Interviewer: Which surface does this nanobody cover on its target, an AAA family ATPase from Gammaproteobacteria?

The target sequence is MKILYIVRGPFGTGKTEFANTISENVVSCWDYYARYGKNKYDEKLKSHADEYCRESVLNLMQENVDKIVVTNSFSKNSDLDYFYQISKNHGYDVFSLFMDNKDSTKYKRDAPEDVVLKQIINLKNNIAFHQSF

The starting nanobody is QVQLQESGGGLVQPGGSLRLSCAASGSISDRNSMGWYRQTPGNQRELVATIINGIRIRYADSLKGRFTISRENAENTVYLQMNSLKPEDTAIYYCKYSEFRGSYSTEEYWGQGTQVTVSS

The two are predicted to dock like this:
């Protein structure tokens, strides 16, 4: 059964750790910062990290991988548009999951506090059914 | 255009090892995926291993632990180290290169293949 799980939430909420309990096929946008950003959030790398996620998920779908998980903040509903479109094109069902663990220190990421707060604010304003039409 | 040159195949006894290499040349994208597939007569090509965007590695589940994919920085060359080879690993091994075309599609290129034969 072809499924895409979209795990959304602020940095540091354990998205990737949770995602690994669902499938081995996890695309974490943080992997780009780990590889090219010294494991720290860098605003100048954000567009590249987001593109890495989109391209990696597309590649997995083209290989007909059954369960794919993608993790990023996904703080605006428009951030999901690409993933709903490629899921439709490749016959994947989509489940969007929100991580409500913002106060944990166990999964802390090296990201500026104002970036995390902006993600929280955006998510508060954007939790709704995805408008895919 | 992208050209792929595989090498490293051959005849090996069960339990042996081989290292395949694939060099990509021509108009190489900064963002690409390279990997290995294999094919036996009468069957479709199947994944062996791939490196997506130089970051994410994926293996066929049955081959984890025996096969290792790696990539040389700057040289657009991907390697497959095959250890503990078994007769069922006998196949033609193909290098695949893919690059992203816009946001929603890829363009794929395949090598000519290199024969691996595991036989006593």

Designer: It covers a mostly helical surface bearing tyrosines, glutamates and leucines. All structures and effects on binding here come from a computer model and its scoring of the interface, not from measurement. Numbering is sequential along each chain, with no antibody scheme.

Interviewer: What does F100P in the binder's CDR3 do?

Designer: The design is level with the start by the score, so the start remains our reference. Phenylalanine rests against target E55 and L58, while proline reaches only E55, apparently at little cost.

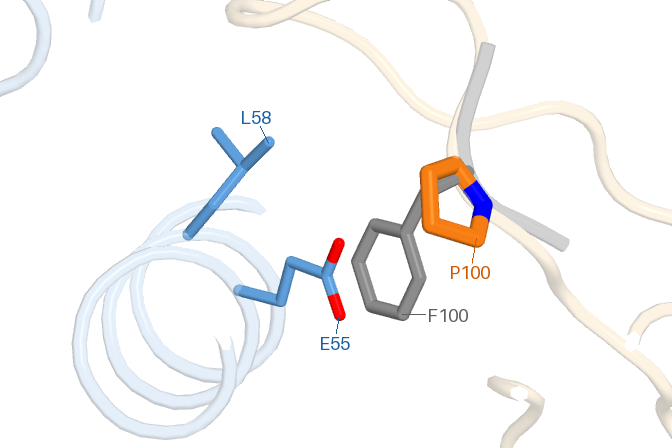
F100P, with the old side chain gray, the new one orange, and target E55 and L58 blue. These views use one predicted model apiece and draw its polar contacts as dashes; the text follows the consensus of the predictions, so the two can differ.

Interviewer: What about R58Q in CDR2, with S103W and S105F in CDR3?

Designer: That design underperforms badly in silico. In the reference, binder R58 lies against target L60 and forms a salt bridge with E63, binder S103 makes a backbone hydrogen bond to target Y82, and binder S105 grazes the surface. Losing the salt bridge may hurt, but the variant cannot be placed reliably, so the cause is unclear.

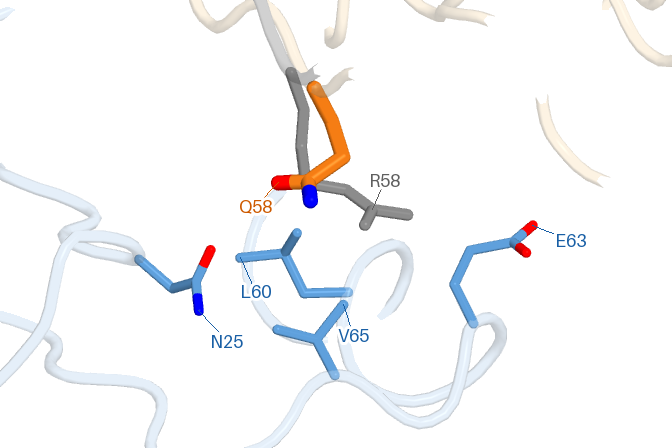
R58Q near target N25, L60, E63 and V65.

Interviewer: And N53F in CDR2, with Y104R and T106P in CDR3?

Designer: Predicted stability is about unchanged. Binder N53 touches target Y52 and hydrogen bonds to E55; phenylalanine spreads across target Y32, E51, Y52 and E55 as the pose shifts. Meanwhile, binder position 104 loses target Y82, Q85 and I86, and position 106 loses target Q62. Gains and losses may cancel.

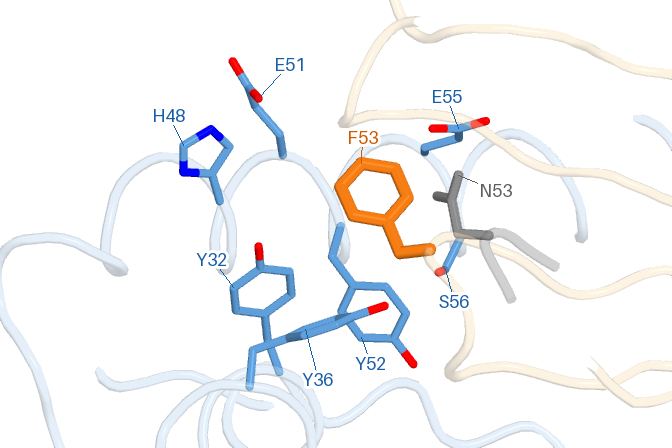
N53F among target residues including Y32, E51, Y52 and E55.

Interviewer: How does S103L fare alone?

Designer: It matches the reference in silico and is not kept. The hydrogen bond to target Y82 uses the binder's backbone, which leucine offers just as serine does.

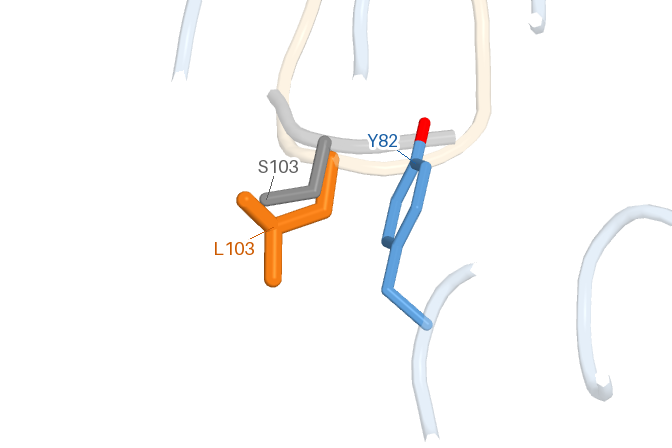
S103L beside target Y82.

Interviewer: What happens with I55L in CDR2?

Designer: It is inferior by the score. Both isomers sit among target Y32, R35, Y36 and Y52, though binder R58 loses touch with target L60. Isoleucine's branching may fit this aromatic patch better, but the contacts alone do not settle it.

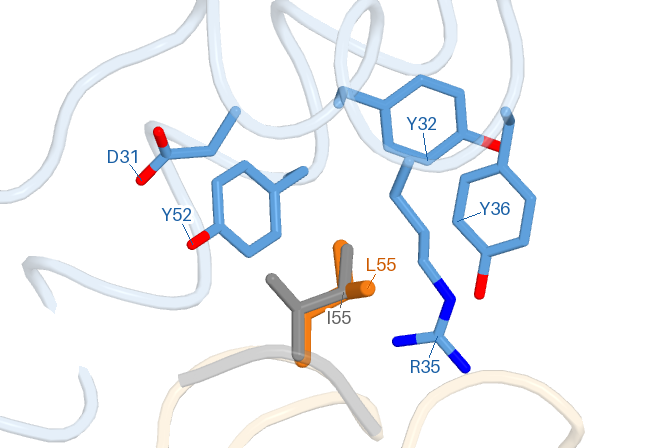
I55L among target D31, Y32, R35, Y36 and Y52.

Interviewer: Suppose I55L comes with S103T and, in CDR1, R31K?

Designer: Together they are predicted to destabilize the complex greatly, and no dependable pose emerges. Binder R31 forms salt bridges with target E51 and E55 in the reference. Lysine keeps the charge but lacks arginine's broad hydrogen-bonding group, which could add to the cost of I55L.

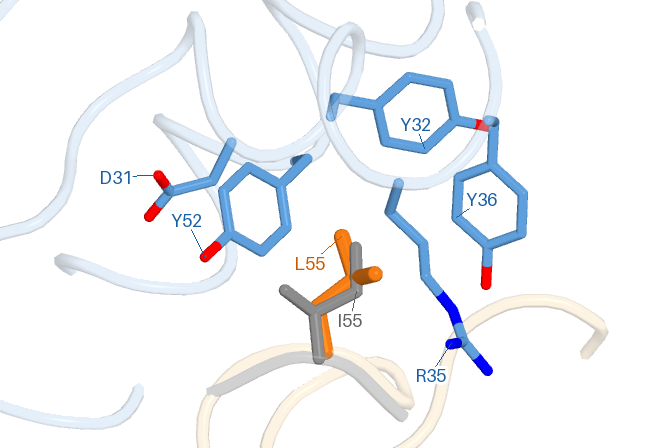
I55L in this combination, with target Y32, R35, Y36 and Y52.

Interviewer: What does N53V do?

Designer: It outperforms the start in silico and becomes the reference. Valine gives up the hydrogen bond to target E55 and packs against both Y52 and E55. A compact nonpolar group plausibly suits the tyrosine ring and the glutamate's carbon stem. Elsewhere, binder R56 gains contact with target V26, while binder R58 leaves target L60.

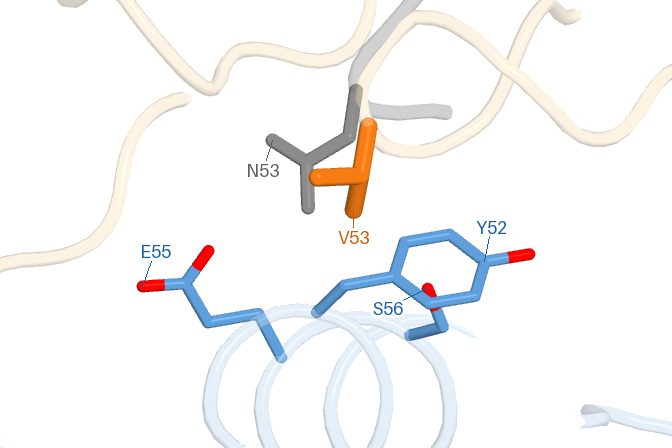
N53V beside target Y52, E55 and S56.

Interviewer: How about I55L and R56W in CDR2, plus S105W?

Designer: The design is far inferior by the score. Binder R56 normally hydrogen bonds to the target backbone at E24 and V26, which a bulky tryptophan might struggle to do. But I55L already carries a penalty alone, and the new arrangement is too uncertain to divide the blame.

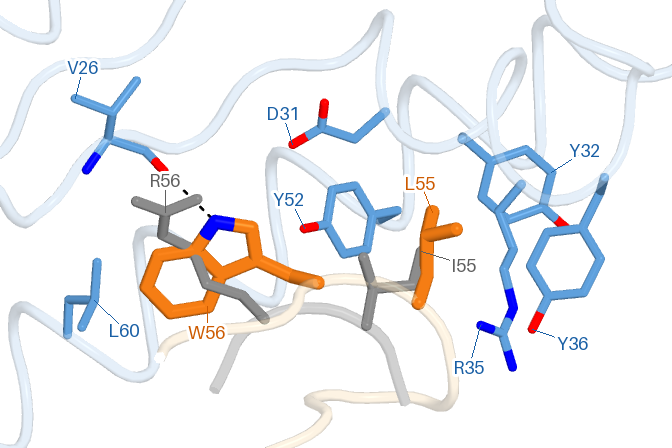
I55L and R56W with target residues including V26, Y32, Y36 and Y52.

Interviewer: And R56K by itself?

Designer: This change is predicted to stabilize the complex, and it joins N53V in the reference. Lysine keeps the hydrogen bonds to the target backbone at E24 and V26 while shedding arginine's packing against V26. Its slimmer tip may fit more easily, though no new contact explains the gain.

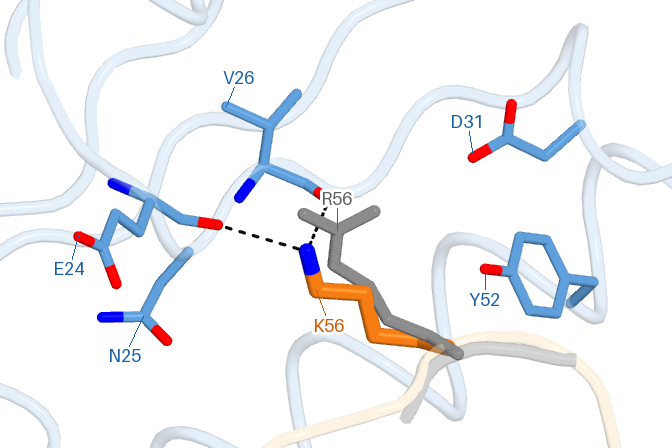
R56K near target E24, N25 and V26.

Interviewer: What comes of V53L and G54E in CDR2, with Y104V?

Designer: They underperform by a wide margin in silico. Leucine keeps target Y52 and E55 but loses S56, and the new glutamate hydrogen bonds to target Y36. Binder Y104 lies across target Y82, Q85 and I86, whereas valine only skims that area. Losing the ring is a plausible cause, although it is not isolated here.

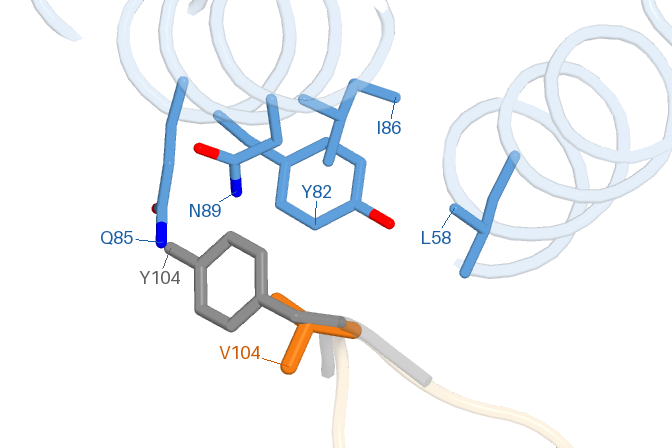
Y104V near target L58, Y82, Q85, I86 and N89.

Interviewer: What does S103L do on the present reference?

Designer: The score again shows no real difference, so serine stays. The backbone hydrogen bond to target Y82 persists, and leucine adds no contact.

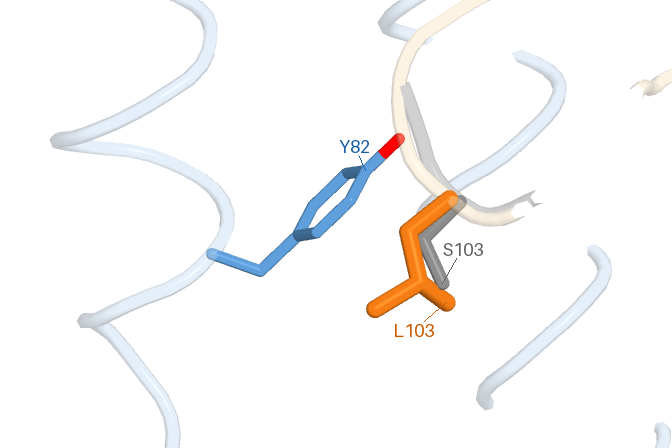
S103L next to target Y82.

Interviewer: What about I55F, with K96Q and T106E in CDR3?

Designer: A large destabilization is predicted, with no trustworthy pose. Glutamine cannot preserve binder K96's salt bridge to target E63, and glutamate brings negative charge where binder T106 hydrogen bonds to target Q62. Phenylalanine may also crowd the tyrosine patch. Any of these could contribute.

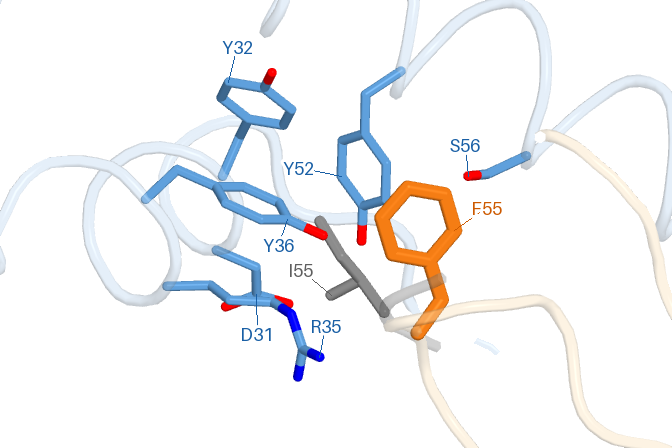
I55F among target residues including Y32, R35, Y36 and Y52.

Interviewer: How do R31H, F100P and T106I fare together?

Designer: The design is superior by the score, and all three enter the reference. Histidine replaces arginine's salt bridges with packing against target E51 and E55 and a hydrogen bond to E55. Proline again keeps target E55 and releases L58, while isoleucine trades threonine's hydrogen bond for packing that spans target L58 and Q62. Binder S33 and S98 also gain hydrogen bonds to target N59. Isoleucine may cover what proline vacates, but no single change can take the credit.

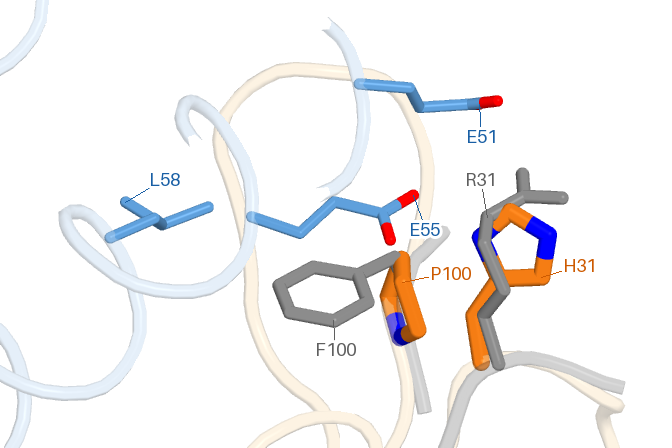
R31H and F100P with target E51, E55 and L58.

Interviewer: And V53P, with S98D and S103N in CDR3?

Designer: In silico, that design underperforms severely, and its placement is unresolved. Aspartate puts a charge near an acidic surface where binder S98 hydrogen bonds to target N59. Proline may distort CDR2 where valine meets target Y52, E55 and S56. Asparagine could in principle keep the backbone bond to target Y82.

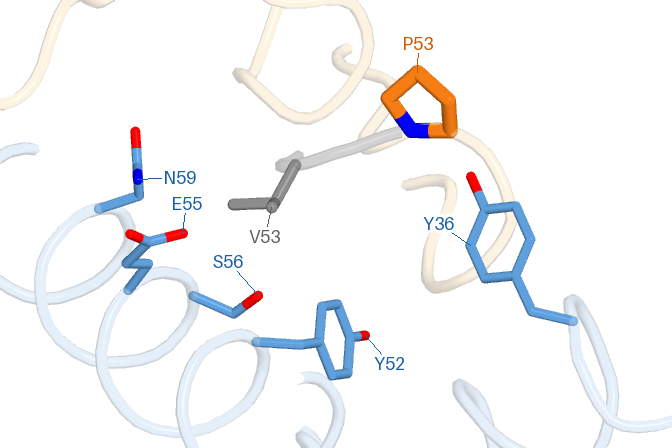
V53P laid onto the reference's pose, with target Y36, Y52, E55, S56 and N59.

Interviewer: What does H31V do alone?

Designer: It is predicted to destabilize the complex strongly. Valine touches target H48, E51 and Y52 but loses histidine's packing and hydrogen bond with E55. Nearby contacts rearrange, with binder S33 losing target N59 and binder V53 losing target Y52. Since arginine and histidine both engage E55, a polar partner for that glutamate seems important.

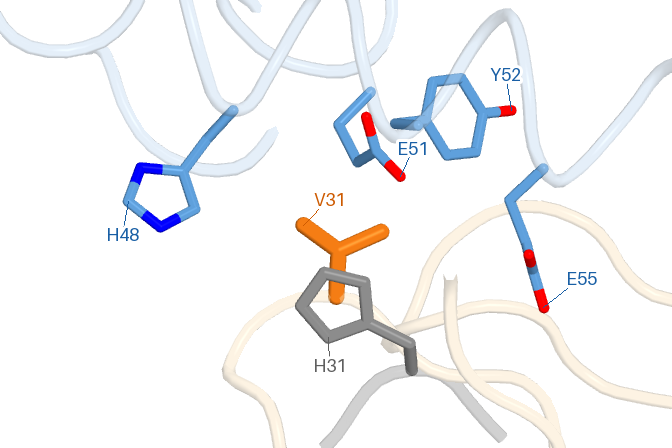
H31V near target H48, E51, Y52 and E55.

Interviewer: What about I55V, Y104M and S105K?

Designer: By the score, it is greatly inferior. Valine offers the target's tyrosine patch less bulk, methionine removes the ring lying against target Y82, and lysine replaces a serine that only brushes target L58. Poorer packing is a reasonable guess, but there is no reliable structure to confirm it.

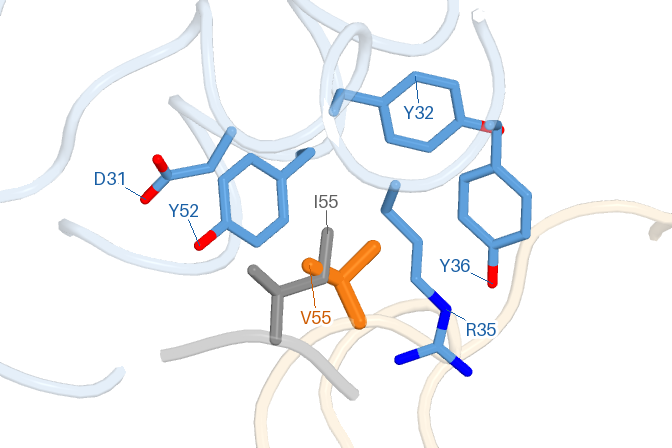
I55V among target D31, Y32, R35, Y36 and Y52.

Interviewer: And I55L, K96S and S105E?

Designer: These also underperform heavily in silico, leaving the pose uncertain. Besides the leucine change, the design removes the lysine paired with target E63 and adds an acid near target L58. Making the binder more negative probably suits this glutamate-rich surface poorly.

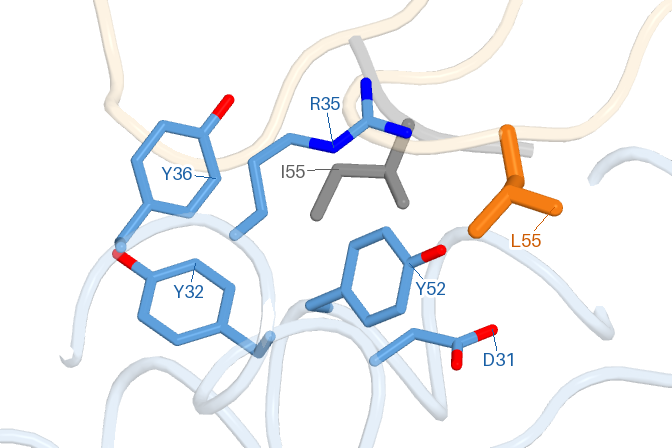
I55L with target D31, Y32, R35, Y36 and Y52.

Interviewer: What happens with V53P, P100G and I106V?

Designer: The complex is predicted to be much destabilized. Proline retains valine's target partners, and the new valine still reaches target L58 and Q62, adding N59. Glycine, however, loses target E55, and the hydrogen bonds from binder H31 to target E55 and binder K56 to target E24 disappear. Altered loop shape or flexibility may be responsible.

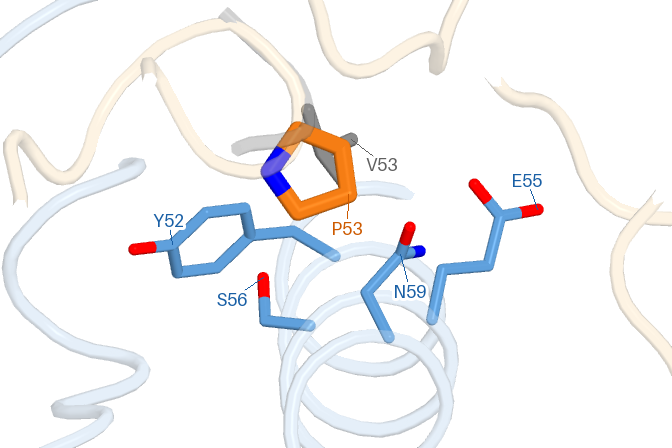
V53P beside target Y52, E55, S56 and N59.

Interviewer: Which design comes out best overall?

Designer: The one carrying R31H, N53V, R56K, F100P and T106I. It is far superior to the start by the score, and its interface is predicted with confidence.

Its sequence is QVQLQESGGGLVQPGGSLRLSCAASGSISDHNSMGWYRQTPGNQRELVATIIVGIKIRYADSLKGRFTISRENAENTVYLQMNSLKPEDTAIYYCKYSEPRGSYSIEEYWGQGTQVTVSS

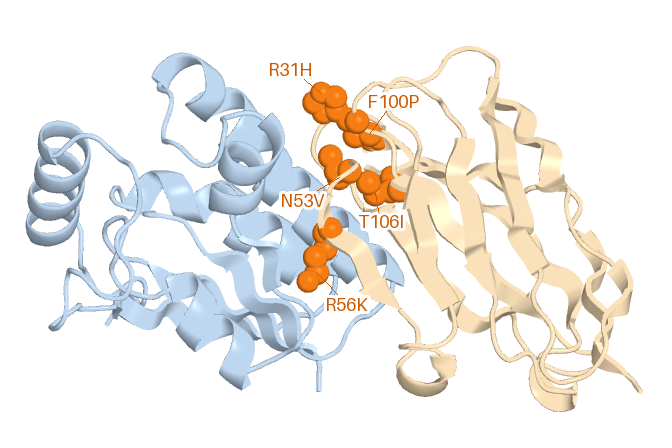
The final complex, with the target pale blue, the binder pale orange and the changed side chains as orange spheres.

Interviewer: So what does this target want from a binder?

Designer: In CDR2, the predictions favor compact, branched side chains: isoleucine at 55 among target Y32, R35, Y36 and Y52, and valine at 53 against target Y52 and E55. They prefer lysine at binder position 56 for the target backbone at E24 and V26, and a hydrogen bond donor such as histidine at binder position 31 for target E55.

The favored design also pairs binder K96 with target E63, binder S33 and S98 with target N59, the ring of binder Y104 with target Y82, Q85 and I86, and nonpolar binder I106 with target L58 and Q62, although none of these is tested alone. Binder position 100 tolerates proline, and 103 tolerates leucine.

The predictions argue most directly against leucine at binder position 55 and valine at 31. From combined changes, they also suggest avoiding proline at 53, the loss of K96, and added negative charge facing this acidic surface.